Biochemist: The target is bacterial ribosomal RNA small subunit methyltransferase J.

Target sequence: MSHLLVVTAERLELRALTDPTGGGPVFAEFSGGAAENWERGQPLAKAVGVKGGVTPSILDATAGLGGDAWILARLGCAVTLIERSPIIAALLEDALQRAQRDDEAAPLATRMRLLAGDARELMAQWSDEPPDVITLDPMFPEKKKGALPNKEMRRLKQLVGDDADAAETLAGALQLAGKRVVVKRPLKAPPLDGPKPGHAISGRSTRFDVYHVANSKQVNS

Starting minibinder sequence: MEFEKIREYNFEFEGKSLTIEVLEAKDDPEFPIALKGTITNENGEEVAPTLFALVENAKDLEKLSERSAEKLKAVMERMVALAKAEAQ

Folding the sequences together gives this model.
Amino acid sequence: MSHLLVVTAERLELRALTDPTGGGPVFAEFSGGAAENWERGQPLAKAVGVKGGVTPSILDATAGLGGDAWILARLGCAVTLIERSPIIAALLEDALQRAQRDDEAAPLATRMRLLAGDARELMAQWSDEPPDVITLDPMFPEKKKGALPNKEMRRLKQLVGDDADAAETLAGALQLAGKRVVVKRPLKAPPLDGPKPGHAISGRSTRFDVYHVANSKQVNS
Amino acid sequence: MEFEKIREYNFEFEGKSLTIEVLEAKDDPEFPIALKGTITNENGEEVAPTLFALVENAKDLEKLSERSAEKLKAVMERMVALAKAEAQ
């Protein structure tokens, strides 16, 4: 079984073909009234360093359907989203276009921009001002699984890569970020291979491993 | 479900041929239009998975179908661009 793109008058969706165990349609959405997600946003806000008027610039290197990026944009952050999958990037672009036409969401959506491509390559070629914080979610397809069945998760994992690719992405992020790299993990998962995180912030079912870039510059110069 | 091809769009993008077939479904009032996107190289060989999109019935179906083809074309172009980047 596979999924199909469906264009409605309202949005672009990805739907499971006639699978009785499949979920509903998959789409991205950037609308106001995300108050029910506020509690999940608190650990994320702490992890990236949002507090008291401080809004770091964010690069979400594994944007997926954009849920975390939207939380950060609502908190005032400028967010660049990277998504490798052409299908998921199309869902994100459709959602951004819809948000730009909605009076409540439009000012917040202007804080977000999408780059379609491979995060490792885009970060290595980065020529703009370095983002303050880079976020990674190496288990993105499984954590944002609304309507995606196991078969689609395997296909998405082939397109997105696995934990080995995530460790390489972490290394590239640590070379680029101005202040922090934040990695979203299941609570019980080990940290990614590579340097150890400086600290972690636990949410309800997830953990944010925080890597401080400036700590490596603590040399007497 | 049976389809009849009623239109075809052809584009060139970065050395590949992009073809979008507009298919009319017989007896499907919910999804009267489907789009089939194919990417081929200079030898006519398919170089990416075939893409399918369904277009939901609407008051101005012809307009929605045209917009849908534009969205599918953009997905196909991204697939070509991604494949080019991965060849490095």

Structural biologist: Every structure and binding outcome discussed here is a computational prediction, not a measurement.

Biochemist: Is there any binding benefit from V55W?

Structural biologist: None. It's predicted to be a major liability. V55, on the binder's fourth strand, only grazes target V7, and with tryptophan the binder has no reliable placement. The large ring may not fit there. The starting sequence remains the best design so far.

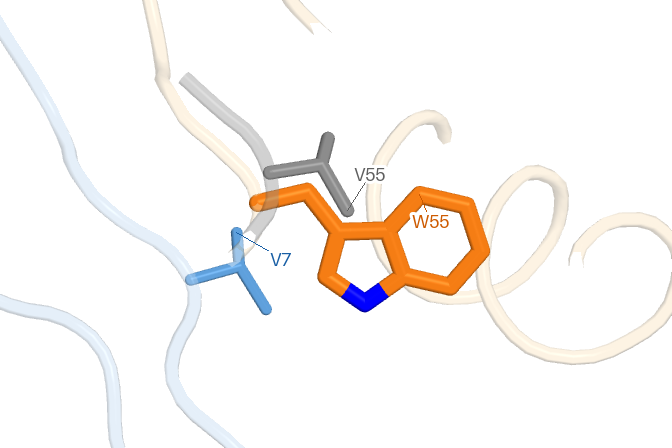
V55W beside target V7, with the old side chain gray, the new one orange and target residues blue. Dashes in these pictures mark polar contacts in a single prediction; the text counts only contacts that most of the models share.

Biochemist: Does K71R weaken binding?

Structural biologist: Yes, predicted binding falls sharply. K71, on the binder's first helix, forms a salt bridge with target D94. Arginine keeps the charge, yet no convincing complex emerges, so its longer reach or broader tip may be the problem. Lysine stays.

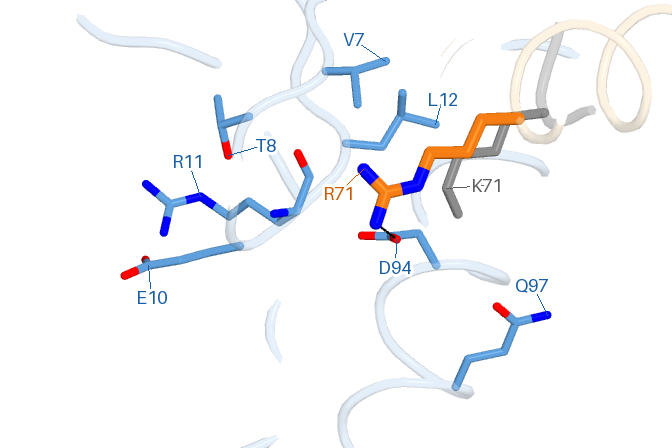
K71R with nearby target residues, including L12, D94 and Q97.

Biochemist: Comment on whether V75I favours or disfavours binding to the target.

Structural biologist: It strongly favours binding in the prediction. Valine on the binder helix rests against target P86, while isoleucine reaches both P86 and A90. The extra carbon probably fills out a small nonpolar patch on the target helix. The V75I variant becomes the best design so far.

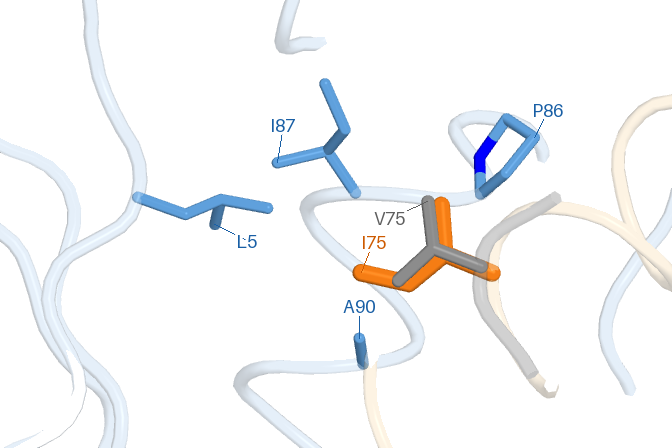
V75I among target L5, P86, I87 and A90.

Biochemist: How do L54V and S68V together alter the interaction?

Structural biologist: The predicted interaction is diminished. On the binder strand, V54 keeps the packing against target L4 and the backbone hydrogen bonds to L5 and V7, and adds contact with V6. On the helix, V68 meets target V7 as serine does. However, binder F31 loses target V6, and binder L64 loses target V7 and T8. Those losses may explain the decline, though neither edit can be singled out. Both are dropped.

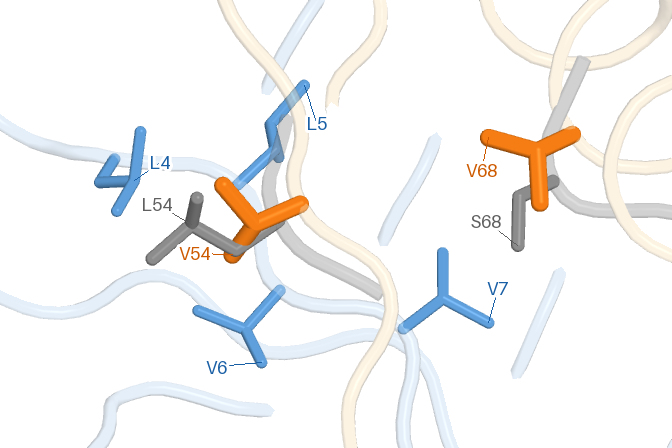
L54V and S68V alongside target L4 through V7.

Biochemist: Any binding benefit from R78I?

Structural biologist: None, and the expected cost is large. From the binder helix, R78 lies against target P86, A89 and A116 and forms a salt bridge with E93. Isoleucine has neither that reach nor that charge, plausibly why the binder finds no dependable position. Arginine stays.

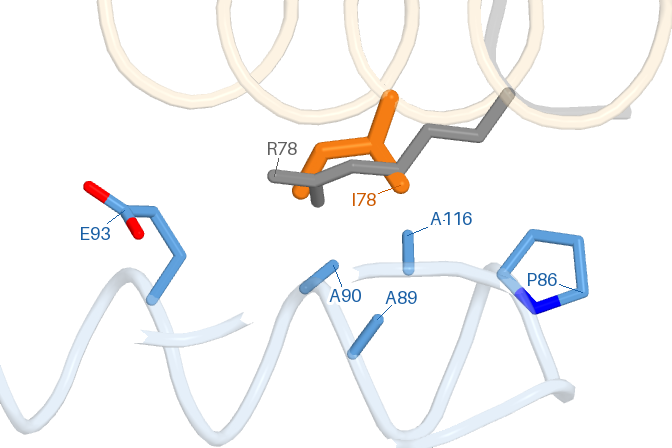
R78I near target P86, A89, E93 and A116.

Biochemist: Does combining F52W with K71H weaken binding?

Structural biologist: No, it's predicted to strengthen it. On the binder strand, F52 contacts target M1, whereas W52 just brushes L4 and L5. Binder H71 gives up lysine's salt bridge and instead packs against target L12 and D94. A compact ring may suit that partly nonpolar, partly charged spot, but the gain belongs to the pair. Both join V75I in the best design so far.

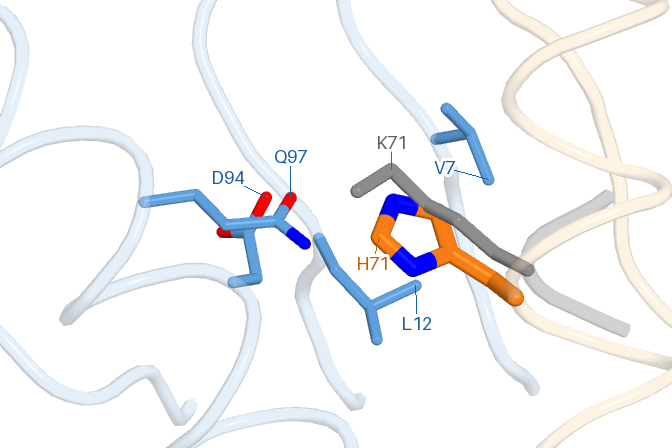
K71H with target V7, L12, D94 and Q97.

Biochemist: Does S68G favour or disfavour binding?

Structural biologist: It favours binding, as modelled. Serine on the binder helix sits against target V7, and glycine hardly reaches it. The contacts don't explain the gain, and glycine usually costs helix stability, though removing the side chain might ease a tight fit. S68G is carried forward.

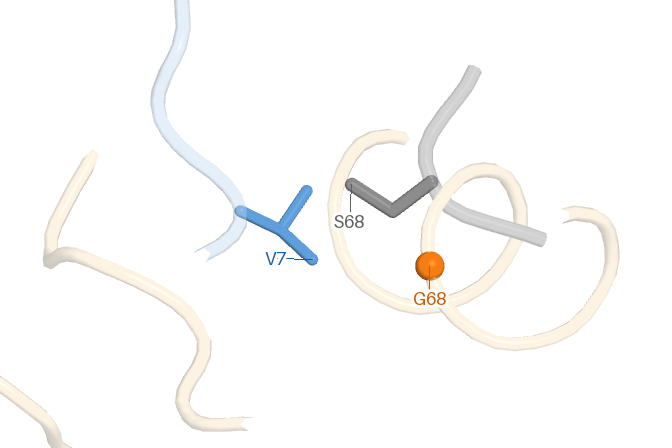
S68G next to target V7.

Biochemist: State how I75L with L82G alters the interaction.

Structural biologist: The computed interaction is diminished. Binder L75 keeps target P86 but trades A90 for I87. Binder L82 covers target R84 and P86, while glycine makes no lasting contact. Binder R78 also loses target P86 and A89, and the salt bridge from binder E86 to target R84 disappears. This end of the helix seems to loosen, through either edit or both. Neither is kept.

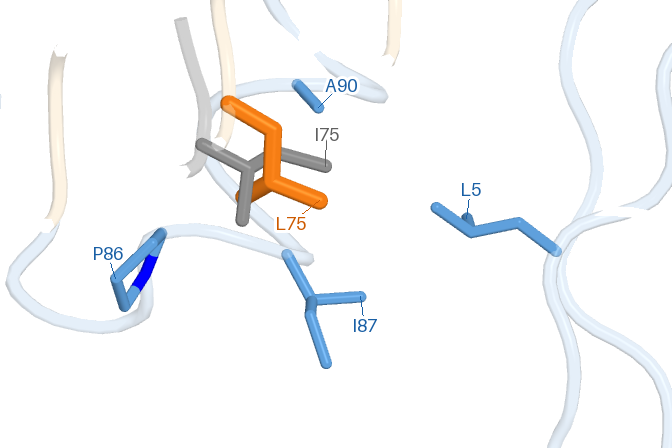
I75L among target L5, P86, I87 and A90.

Biochemist: Any binding benefit from I75V with L82Q?

Structural biologist: No predicted benefit, and no harm. Binder V75 holds target P86 but loses A90. Binder Q82 replaces leucine's packing against target R84 and P86 with a hydrogen bond to the R84 backbone. Given isoleucine's earlier advantage, that bond may offset a loss at position 75, although the edits aren't separated here. The best design so far keeps I75 and L82.

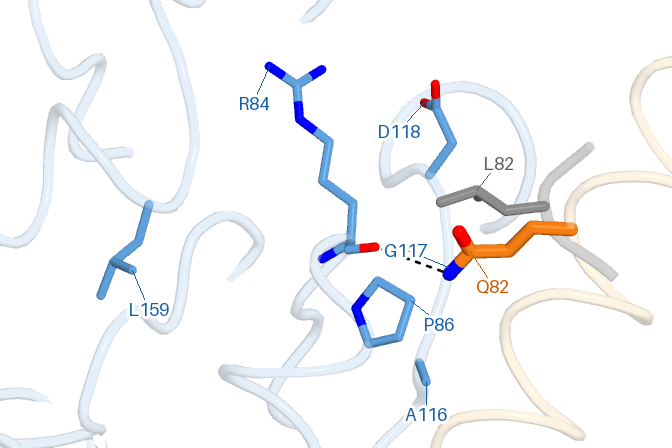
L82Q with target residues including R84, P86 and D118.

Biochemist: Do R78E and A85E together weaken binding?

Structural biologist: Yes, severely, according to the prediction. Beforehand, binder R78 pairs with target E93 and packs against its neighbours, while binder A85 skims target E121. Afterwards, the binder's placement is too uncertain to assign contacts. Each edit puts a negative charge near a target glutamate, so repulsion at either site is plausible. Both are set aside.

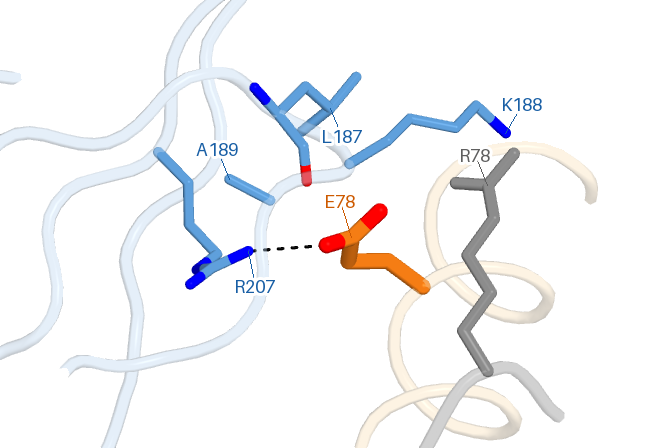
R78E with the old binder overlaid on the new pose, beside target L187, K188, A189 and R207.

Biochemist: Comment on whether L54M favours or disfavours binding.

Structural biologist: It does neither in the prediction. Like leucine, methionine lies against target L4 and keeps the hydrogen bonds to L5 and V7. Those bonds come from the backbone, so a similarly sized nonpolar side chain can presumably leave them undisturbed. L54 is retained.

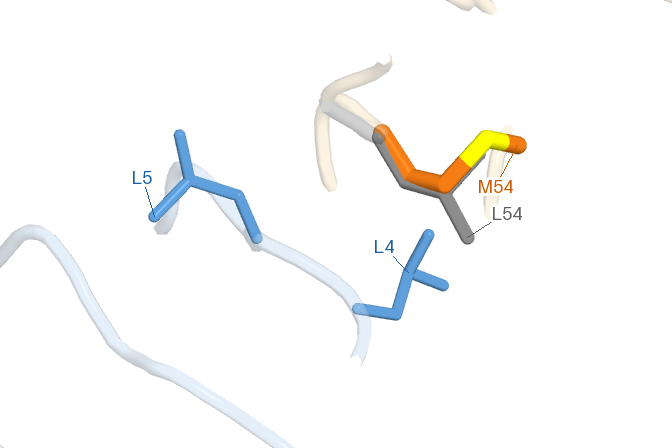
L54M beside target L4 and L5.

Biochemist: How do W52Y and A53L alter the interaction?

Structural biologist: They leave the modelled interaction essentially unaltered. Binder W52 lightly touches target L4 and L5, and tyrosine only skims L5. Binder A53 contacts target L5, and leucine extends to V7 as well. Elsewhere, binder E30 gains a salt bridge with target R15, and binder V55 settles against target V7. More contacts don't automatically make a better design, and neither edit is adopted.

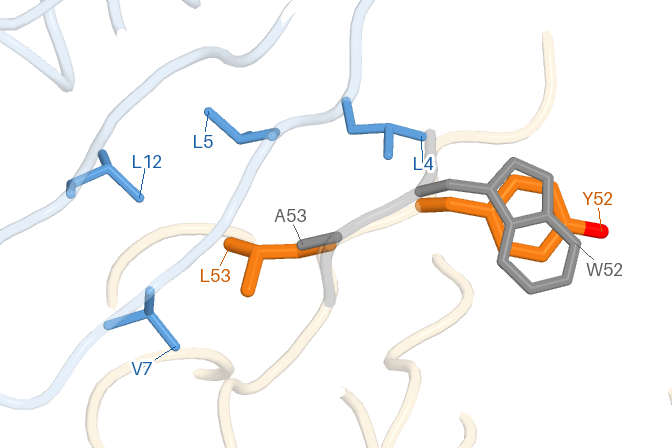
A53L and W52Y with target L4, L5, V7 and L12.

Biochemist: Any binding benefit from H71K?

Structural biologist: Neither benefit nor harm is expected. Lysine loses histidine's contact with target L12, but restores the salt bridge to D94 and hydrogen bonds to Q97. These look like comparable ways to use the site, which cautions against crediting histidine alone for the gain from F52W with K71H. H71 stays.

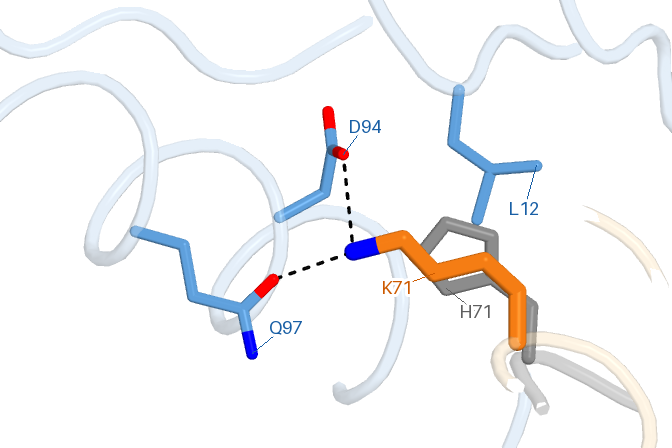
H71K near target L12, D94 and Q97.

Biochemist: Does I75K weaken binding?

Structural biologist: Yes, the predicted loss is large. Lysine contacts target P86 and I87, where isoleucine contacts P86 and A90. Binder L82 also loses target P86, and binder R67 ends up near target R101, another positive charge. A charged group probably suits this nonpolar patch poorly and may shift the helix. Isoleucine remains.

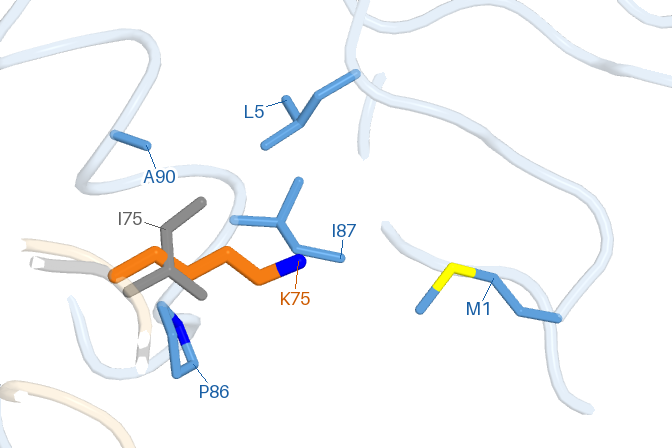
I75K among target M1, L5, P86, I87 and A90.

Biochemist: Would A53M favour or disfavour binding?

Structural biologist: It's predicted to do neither. Alanine touches target L5, while methionine spans L5, V7 and L12, and binder V55 gains contact with target V7. As with leucine, there seems to be room for a larger nonpolar side chain but little reward. The best design so far keeps A53.

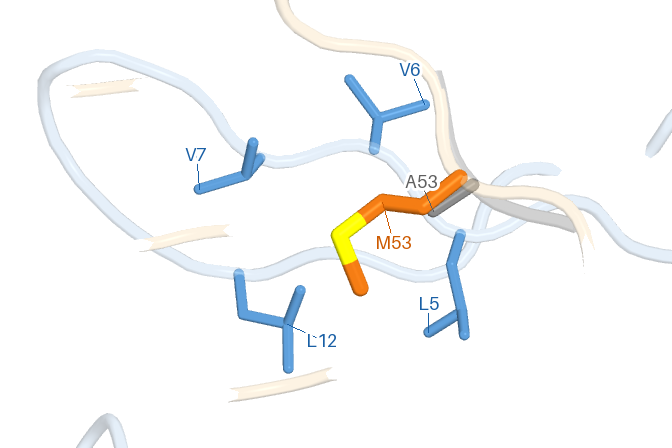
A53M alongside target L5, V6, V7 and L12.

Biochemist: State how A85R alters the interaction.

Structural biologist: It leaves the computed interaction about the same. Alanine scarcely reaches target E121, whereas arginine packs against it and forms a salt bridge. The cost of shedding water and ordering a flexible side chain may cancel that attraction. A85 stays.

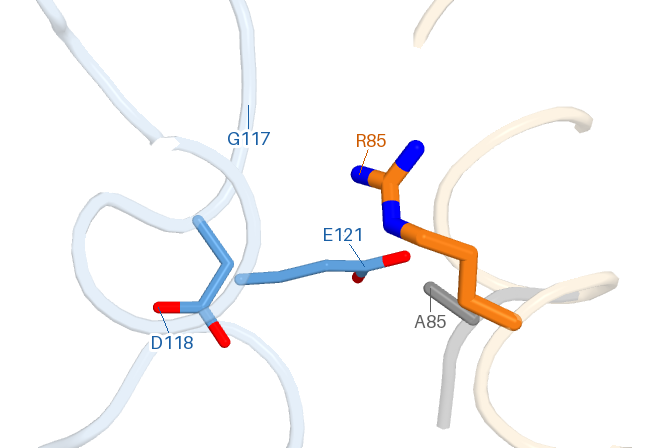
A85R near target G117, D118 and E121.

Biochemist: Any binding benefit from L54F with R78G?

Structural biologist: None. The pair is a serious predicted liability. Binder L54 pairs with the target strand and binder R78 bridges to target E93, but the edited binder has no trustworthy bound arrangement. Losing arginine is a likely contributor, given the other designs lacking it, though phenylalanine could also crowd target L4. Neither edit goes forward.

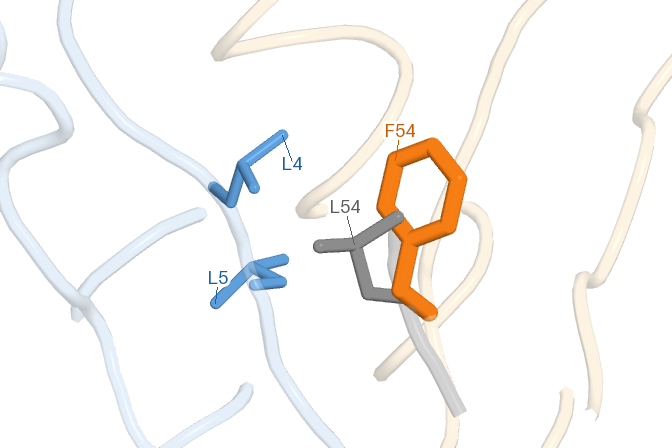
L54F beside target L4 and L5.

Biochemist: Does W52L weaken binding?

Structural biologist: No, predicted binding looks unaffected. Tryptophan makes only glancing contact with target L4 and L5, and leucine packs against L4. A large aromatic ring therefore seems unnecessary here. With no clear gain from the edit, W52 stays.

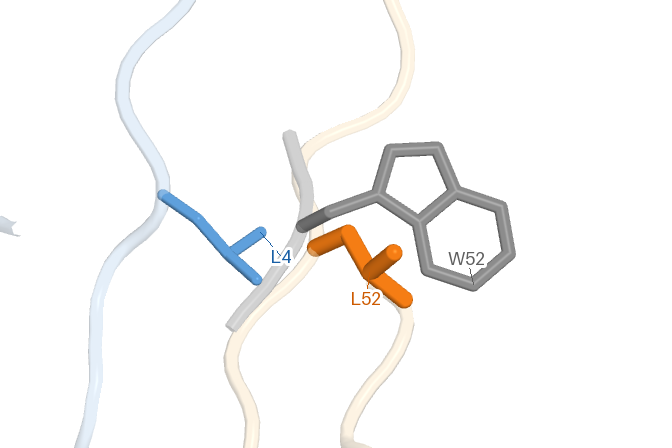
W52L next to target L4.

Biochemist: Which design is best overall?

Structural biologist: The one carrying F52W, S68G, K71H and V75I. It is predicted to bind far better than the start, with a confidently modelled interface.

Its sequence is: MEFEKIREYNFEFEGKSLTIEVLEAKDDPEFPIALKGTITNENGEEVAPTLWALVENAKDLEKLSERGAEHLKAIMERMVALAKAEAQ

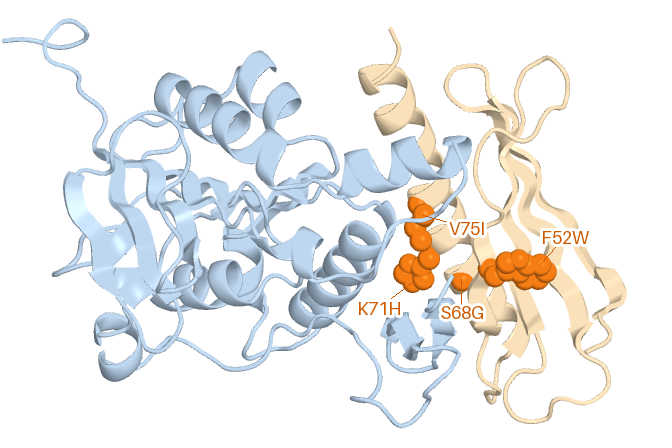
The whole final complex, with the target pale blue, the binder pale orange and side chains that differ from the start as orange spheres.

Biochemist: What does this target want from a binder?

Structural biologist: The predictions favour a paired strand together with a well-packed helix. Binder L54 and E56 make backbone hydrogen bonds to the target strand at L5 and V7, and E56 also forms a salt bridge with target R15. Leucine or methionine suits binder position 54, alanine suffices at 53, and 52 accepts tryptophan or leucine. Nearby, binder L64 packs along target V7 to A9, binder R67 hydrogen bonds to the target A9 backbone, and glycine is preferred to serine at 68.

Further along the binder helix, the predictions favour histidine or lysine at 71 facing target D94, isoleucine at 75 against target P86 and A90, and arginine at 78 for both packing and the salt bridge to target E93. Binder M79 and L82 complete the nonpolar cover over target P86, while binder E86 pairs with target R84.

The binder edits to avoid are tryptophan at 55, arginine at 71 and lysine at 75, and every design that replaces R78 fares far worse. Extra contacts from positions 53 and 85 are tolerated but bring no predicted gain in binding.